The target is a putative restriction endonuclease domain-containing protein from Methylotuvimicrobium.

Target sequence: MQTAIQKHLFSISDYDRMAECGLFDEDSRIELIDGEFFDMAPIGSRHASIVSFLASALIKQLSDRAIVRIQDPVRLGDFSVPQPDLAAVEPKTDFYRTRHPEANEILLLIEVSDSTASYDLNTKIPLYAKYAIPECWLIDIDKKTVTCFTEPLENSYKMQHIYHADESVQSIQFDCLSINLGSLLD

Starting minibinder sequence: RRAYRRITAQEFLRSPRFQRLPERIRELFREAVRIQSSSDGGEDPEARASVRELLSEAVDEARR

Predicted structure:
């Protein structure tokens, strides 16, 4: 980056007020990352099918051990509100009715990447490590892989395990969670 | 394929989603960004309080 220190940083509090004013429509995926907004075009059917499969599998296998969030905001520090494709978060009796989950309540984040694998790997995965999210999965549709990242340290994960198509991905955070995407990656 | 791009504060103020807001709300947001973009505005507690007040007024206006 050649630019000077940015003076136009938006906080999570600014994001909340903008959302309440109706600034964010439901047709777009807009994220706040380190005080800057990122916009993404709507997802395609292949991406959506994998998210749907994962959502069903997570809900069934995790049962009441976690609440599953689907393409919903999470709050990381004062300047980041990403919208991961899936999140498994600490159970809460009101299901986060009054606020979105924060970093210490997030147990697993999953990103499904069509053409965005470089952005997810270079921006979102390091962000999640920075806030000590204990486990993240990156599903790369083009490469037909799932990379499981664990042991966050500063802005990276110390451990990763790459699973190929037709292998079962085993969660470290949840011993009851094992997912095989099968032909959905083909 | 889908694209991911950064949106600066100034680009956001020109975006279609911003332009769909009522004029009064847009004026309040523009002033908040102006204050925050000064050399010390984003770090100055009084400037941050002014930004919070302007954004709170925008919320009140949106609820009317």
């Amino acid at each position: 980056m050649q630019t000077a220190i940015q003076k136009h940083l938006f906080s999570i509090s600014d994001y909340d007020r903008m959302a309440e004013c109706g600034l964010f429509d439901e047709d777009s995926r807009i994220e706040l990352i380190d005080g800057e907004f990122f916009d993404m075009a709507p997802i395609g059917s292949r991406h959506a099918s994998i998210v749907s499969f994962l959502a069903s599998a997570l809900i069934k296998q995790l049962s009441d051990r976690a609440i599953v969030r689907i393409q919903d905001p999470v709050r990381l520090g004062d300047f980041s509100v990403p919208q991961p494709d899936l999140a498994a978060v600490e159970p809460k009796t009101d299901f986060y009715r009054t606020r979105h989950p924060e970093a210490n309540e997030i147990l697993l984040l999953i990103e499904v990447s069509d053409s965005t694998a470089s952005y997810d790997l270079n921006t979102k995965i390091p962000l999640y490590a920075k806030y000590a999210i204990p486990e993240c999965w990156l599903i790369d549709i083009d490469k037909k892989t799932v990379t499981c990242f664990t042991e966050p340290l500063e802005n990276s994960y110390k451990m990763q395990h790459i699973y190929h198509a037709d292998e079962s991905v085993q969660s470290i955070q949840f011993d009851c969670l094992s997912i095989n995407l099968g032909s959905l990656l083909d | 394929r889908r694209a991911y791009r950064r949106i600066t504060a100034q680009e956001f103020l020109r975006s279609p989603r911003f332009q769909r807001l009522p004029e009064r709300i847009r004026e309040l947001f523009r002033e908040a960004v102006r204050i925050q973009s000064s050399s010390d505005g984003g770090e100055d507690p009084e400037a941050r309080a002014s930004v919070r007040e302007l954004l709170s007024e925008a919320v009140d206006e949106a609820r009317r």

All structures and binding outcomes described here are computed predictions, not measurements.

## Variant 1: Q10→A, L21→I, L55→A, A58→G

The starting binder is our first template, the design to beat. Changing it by Q10→A in helix 1, L21→I in a loop, and L55→A and A58→G in helix 4 is expected to lower affinity for the target.

In the template, L21 rests on target L23, L55 lies against target D14 and R17, A58 grazes target C21, and Q10 has no lasting partner. The variant cannot be placed reliably on the target, so its contacts are unknown. Alanine may give up useful packing and glycine may loosen the helix, but neither is tested alone. The template stays.

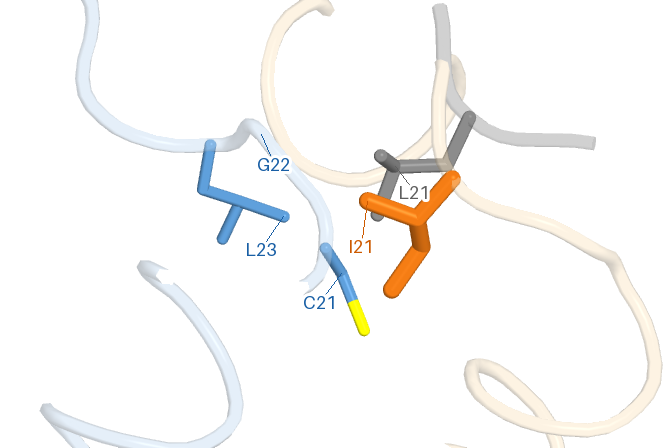
Binder L21→I beside target C21, G22 and L23, with the old side chain gray, the new one orange and target residues blue. Here and below, any dashes link polar atoms that lie close in one sampled model; only those that persist from model to model count as bonds in the text.

## Variant 2: S56→Y

S56→Y, in binder helix 4, likely leaves predicted complex formation unaffected. Serine only brushes target R17, whereas tyrosine lies against it. A few contacts form elsewhere, while binder I25 leaves target C21. Added contact need not mean a better design, and the change is not kept.

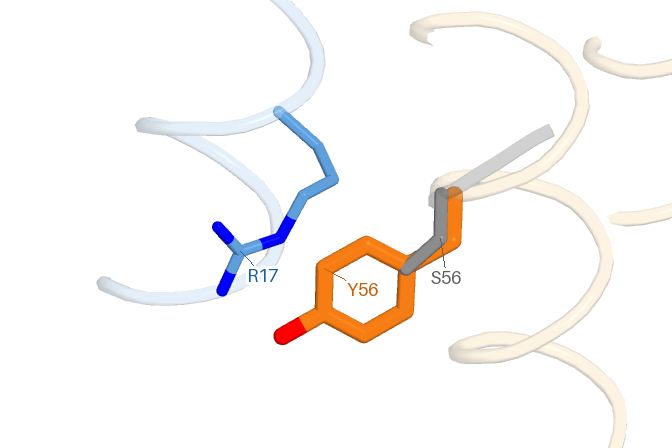
Binder S56→Y beside target R17.

## Variant 3: R52→D

If the binder is changed by R52→D in helix 4, it is predicted to bind the target more strongly.

The old arginine sits against target R17, putting positive charges side by side. Aspartate forms a salt bridge with that residue, and binder R48 gains another with target D14. The new aspartate is itself near the negative target D14, but the attractions appear to outweigh that cost. This variant becomes the template.

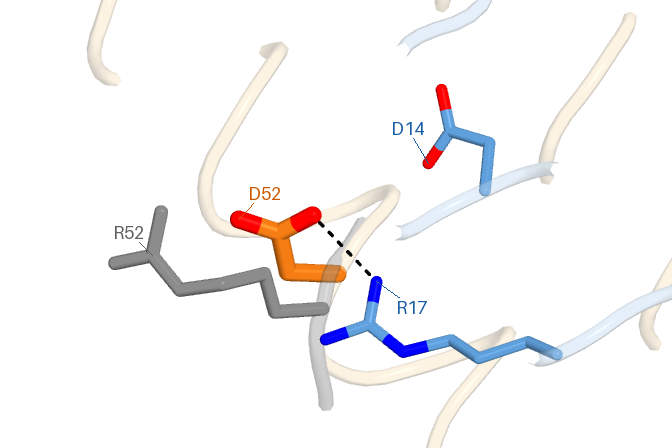
Binder R52→D with target D14 and R17.

## Variant 4: R2→Q

R2→Q in the binder's N-terminal loop is expected to leave affinity intact. Arginine skims target M40 and A41, and glutamine settles against A41. The positive charge seems to contribute little here, and the template keeps R2.

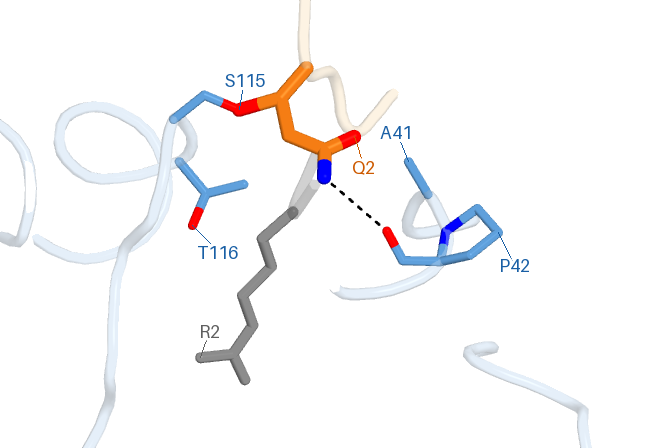
Binder R2→Q near target A41, P42, S115 and T116, with the old binder laid onto the new pose.

## Variant 5: F12→Y

F12→Y, in binder helix 1, is predicted to disfavor complex formation.

Phenylalanine nestles among target M18, L23, F24, I30 and F37, a hydrophobic patch. Tyrosine retains only L23, hydrogen bonding to its backbone, and binder F18 and I25 lose their contacts with target L23 and C21, respectively. A hydroxyl is costly to bury without a partner, and satisfying it may draw the ring out of the patch. The change is dropped.

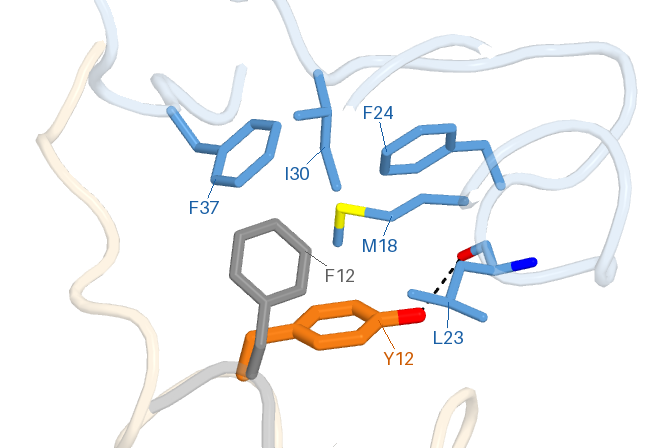
Binder F12→Y with target M18, L23, F24, I30 and F37.

## Variant 6: R2→Q, A9→L, A58→L, V59→T

With R2→Q in the N-terminal loop, A9→L in helix 1, and A58→L and V59→T in helix 4, the binder is predicted to bind far less strongly.

In the template, A9 meets target F10, A58 lightly touches target C21, and V59 leans on target R17 and E20. No dependable bound structure emerges for the variant. Since R2→Q is neutral alone, crowding by the leucines or the polarity of threonine is a more plausible cause, though we cannot separate them. The template stands.

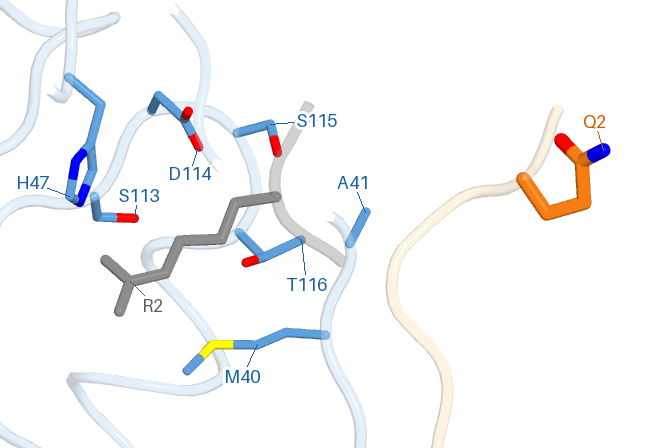
Binder R2→Q near target M40, A41, D114 and S115, with the variant laid onto the template's pose.

## Variant 7: F12→M

F12→M in binder helix 1 is expected to raise affinity for the target.

Methionine keeps the ring's contacts with target L23, F24 and F37 but gives up M18 and I30. Meanwhile, binder R17 gains a hydrogen bond to the backbone of target G22. A flexible nonpolar chain may fit the patch more comfortably, though the contacts alone do not establish why it does better. The new template carries M12 along with D52.

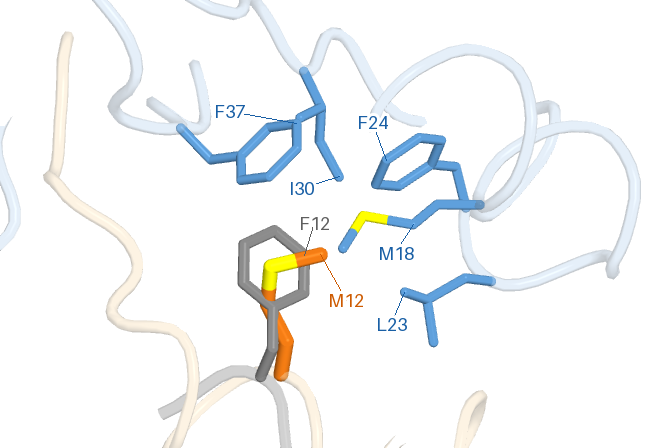
Binder F12→M with target M18, L23, F24, I30 and F37.

## Variant 8: A62→V

A62→V, near the end of binder helix 4, likely has no effect on modelled complex formation. Both side chains rest against target C21. There seems to be room for valine but no reward for its bulk, so alanine stays.

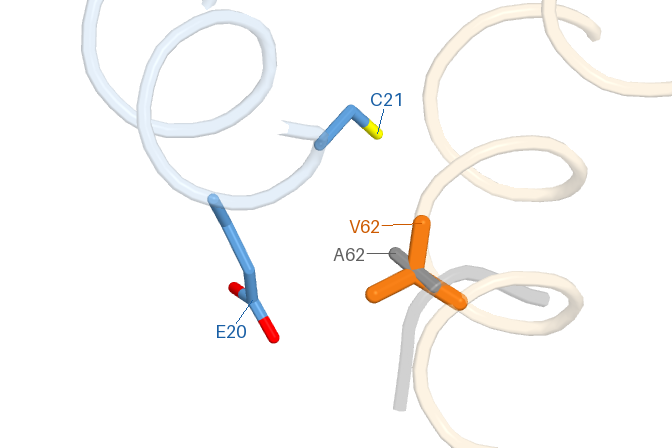
Binder A62→V beside target E20 and C21.

## Variant 9: R5→E, Q10→A, M12→F, R48→Y

If the binder takes R5→E in the N-terminal loop, Q10→A and M12→F in helix 1, and R48→Y in helix 4, it is predicted to bind about as strongly.

Binder position 5 keeps its hydrogen bond to target D39, which joins the backbones and needs no particular side chain. Binder A10 picks up target Q6, and F12 adds target F10 and M18 while losing F24. Binder Y48 gives up the salt bridge to target D14. Gains and losses may cancel, and none of these changes is kept.

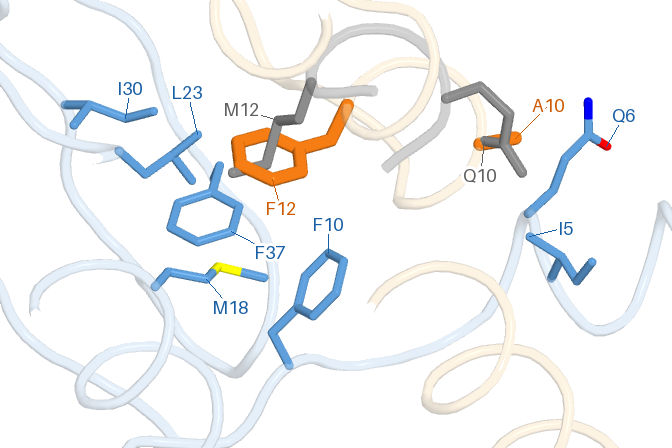
Binder M12→F and Q10→A with target Q6, F10, M18, L23 and F37.

## Variant 10: Q36→N

Q36→N in binder helix 3 is expected to preserve affinity. Glutamine hydrogen bonds to the backbone of target L9, while the shorter asparagine sits against target F10 instead. That hydrogen bond appears replaceable. The template is unchanged.

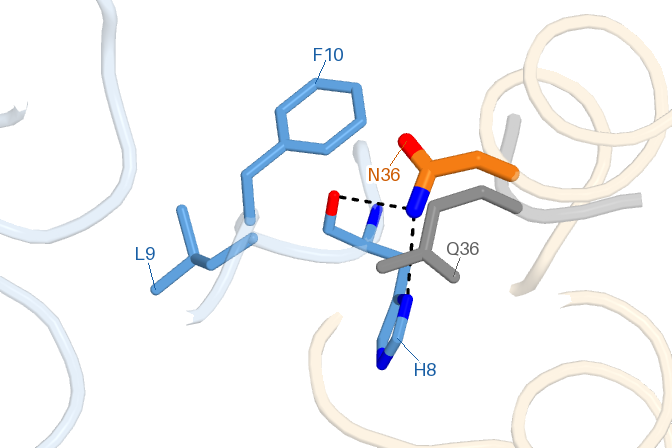
Binder Q36→N with target H8, L9 and F10.

## Variant 11: R1→H, M12→L, R17→Q, D40→Y

Together, the binder loop changes R1→H and D40→Y, with M12→L in helix 1 and R17→Q in helix 2, are predicted to leave complex formation unaffected.

Binder positions 1 and 40 stay at the fringe of the interface. Leucine meets target L23, F24 and F37 just as methionine does. Binder Q17 remains against target D25 but loses arginine's salt bridge to it, along with the contacts to target G22 and L23. Those interactions seem dispensable, at least in this combination. The template stays.

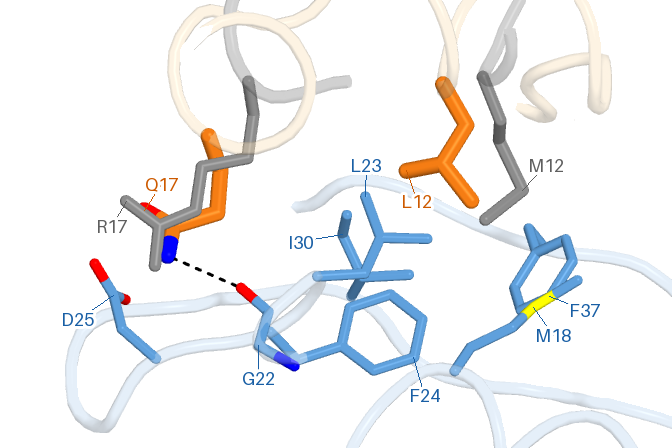
Binder R17→Q and M12→L with target G22, L23, F24, D25 and F37.

## Variant 12: R48→H

If the binder is changed by R48→H in helix 4, it is predicted to bind less strongly.

Arginine forms a salt bridge with target D14, despite lying near the positive target R17. Histidine, shorter and mostly uncharged, finds no stable partner. The lost bridge probably explains the decline; variant 9 loses it without a net penalty, but its other changes may compensate. The template keeps R48.

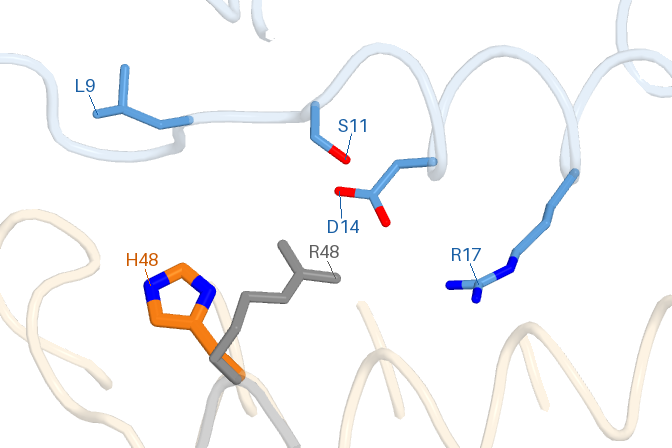
Binder R48→H with target L9, S11, D14 and R17.

## Variant 13: V59→F

V59→F in binder helix 4 is expected to lower affinity sharply. Both side chains lie against target R17 and E20, but with phenylalanine present, binder R63 loses its salt bridge to target E20. The large ring may disturb a closely fitted stretch of helix, including the charge pair a turn away. Valine stays.

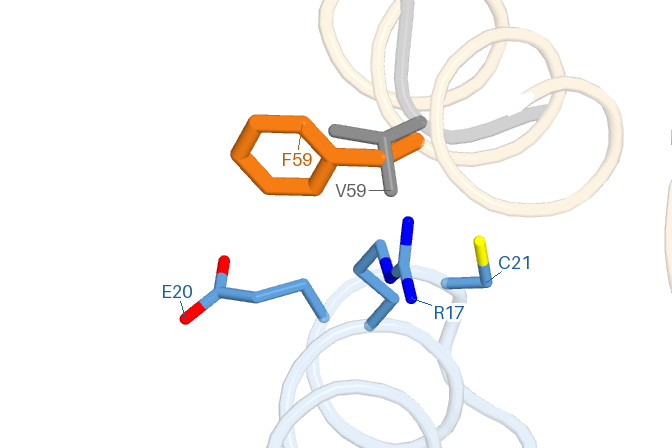
Binder V59→F with target R17, E20 and C21.

## Variant 14: A3→W, R5→G, A9→P, Q36→V

Combining A3→W and R5→G in the binder's N-terminal loop with A9→P in helix 1 and Q36→V in helix 3 is predicted to favor complex formation.

Proline extends alanine's contact with target F10 to include target L9. Valine trades glutamine's hydrogen bond to the target L9 backbone for nonpolar contact with both residues, and binder M12 now reaches target F10 too. Glycine preserves the backbone bond to target D39. Tryptophan has no lasting contact, losing alanine's backbone bond to target A41 and its packing with target T116.

Better hydrophobic cover of target L9 and F10 is a plausible explanation, but no single change can take the credit. All four pass into the template.

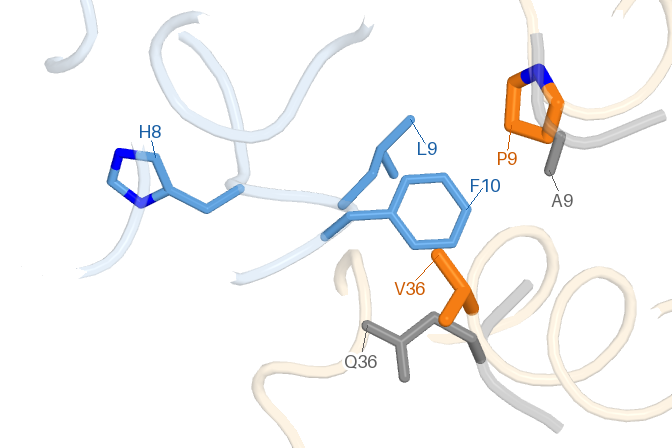
Binder Q36→V and A9→P with target H8, L9 and F10.

## Variant 15: R1→H, P9→E, F18→Y, L21→A

With R1→H and L21→A in loops, P9→E in helix 1 and F18→Y in helix 2, the binder is predicted to bind much less strongly.

Binder E9 hydrogen bonds to target H8 and stays against target F10, but leaves target L9. Binder Y18 and A21 only graze target L23, where their predecessors sit firmly, and H1 merely brushes target S115. Weaker nonpolar packing at both patches may account for the drop, although the changes are not separated. None is kept.

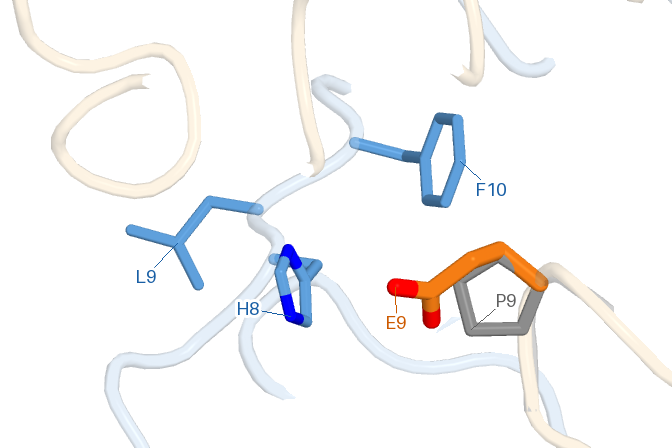
Binder P9→E with target H8, L9 and F10.

## Variant 16: P9→V

P9→V in binder helix 1 is expected to reduce affinity. Valine holds target F10 but not L9, while binder M12 loses target F10 and binder F29 loses target L23. This single change shows that proline matters in the present template, perhaps because its rigid ring sets the start of the helix and positions its neighbors. Proline stays.

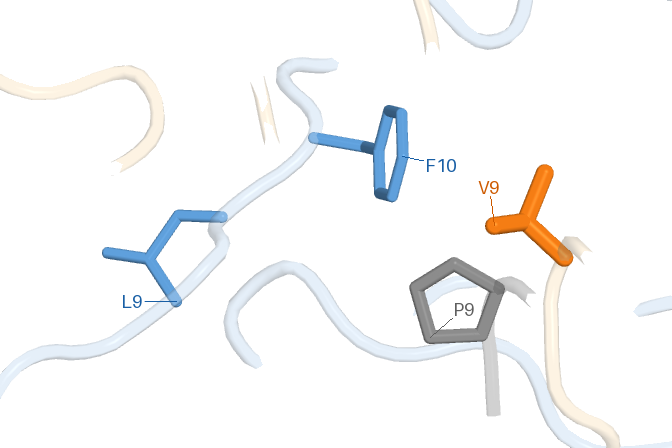
Binder P9→V beside target L9 and F10.

## Variant 17: I7→L

I7→L, in the binder's N-terminal loop, likely leaves predicted complex formation as it is. Leucine retains the backbone hydrogen bond and packing with target F37, but drops isoleucine's contacts with target F38 and D39. Those extra contacts seem to add little. The template keeps I7.

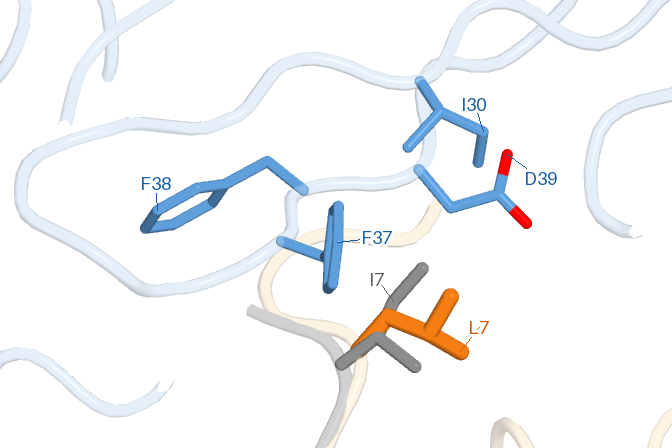
Binder I7→L with target I30, F37, F38 and D39.

## Variant 18: I7→Y, R17→F, L55→Y, S56→Q

If the binder takes I7→Y in the N-terminal loop, R17→F in helix 2, and L55→Y and S56→Q in helix 4, it is predicted to bind far less strongly.

Binder Y7 holds only target F37, F17 exchanges target D25 for I30 and D39, and Y55 stays against target D14 and R17. Binder Q56 loses serine's hydrogen bond to target R17. The whole binder shifts, separating its Y4, R6 and F18 from target M40, E36 and L23, respectively. The combined bulk may force this move, and new contacts near the binder's N-terminus apparently cannot repay it. The changes are discarded.

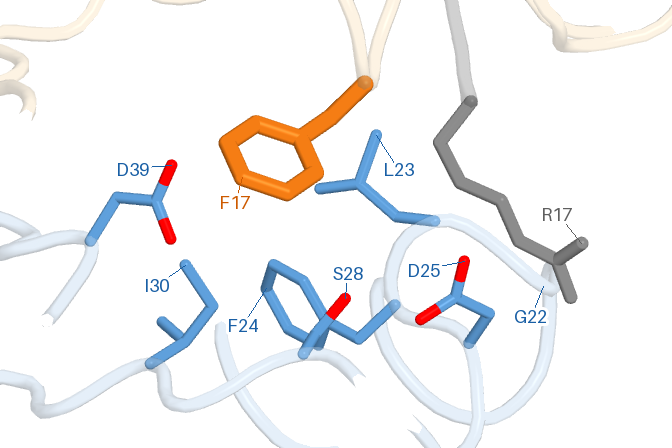
Binder R17→F with target L23, D25, I30 and D39.

## What the target wants

The best design is variant 14, which is predicted to bind far better than the start and has a confidently modelled interface. It carries A3→W, R5→G, A9→P, F12→M, Q36→V and R52→D.

Final sequence: RRWYGRITPQEMLRSPRFQRLPERIRELFREAVRIVSSSDGGEDPEARASVDELLSEAVDEARR

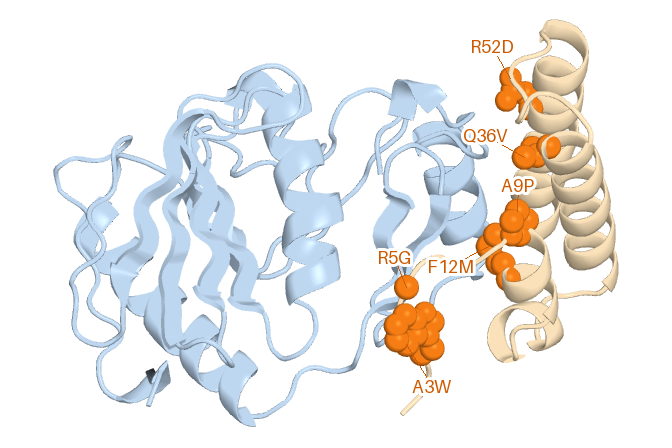
The final complex, with the target pale blue, the binder pale orange and side chains that differ from the start as orange spheres.

The predictions favor a binder loop that pairs with the target's strand, through backbone hydrogen bonds from binder positions 5 and 7 to target D39 and F37. Position 5 appears tolerant, and position 7 accepts isoleucine or leucine. Alongside them, binder Y4 covers target M40 to P42, and binder R6 pairs with target E36.

They also favor nonpolar cover of the target's hydrophobic patches. Binder P9 and V36 lie over target L9 and F10, with proline preferred to valine at position 9. At binder position 12, facing target L23 and F37, methionine does better than phenylalanine and tyrosine does worse. Binder F18, L21, I25 and F29 complete the surface around target M18, C21 and L23.

Along binder helix 4, the predictions favor complementary charges: R48 for target D14, D52 for target R17 and R63 for target E20, with leucine at 55 and a compact valine at 59 between them.

The choices to avoid in the binder are arginine at 52, histidine at 48, tyrosine at 12 and phenylalanine at 59. On the weaker evidence of combined changes, the predictions also disfavor thinning the packing around target L23 or enlarging binder positions 7, 55 and 56 together.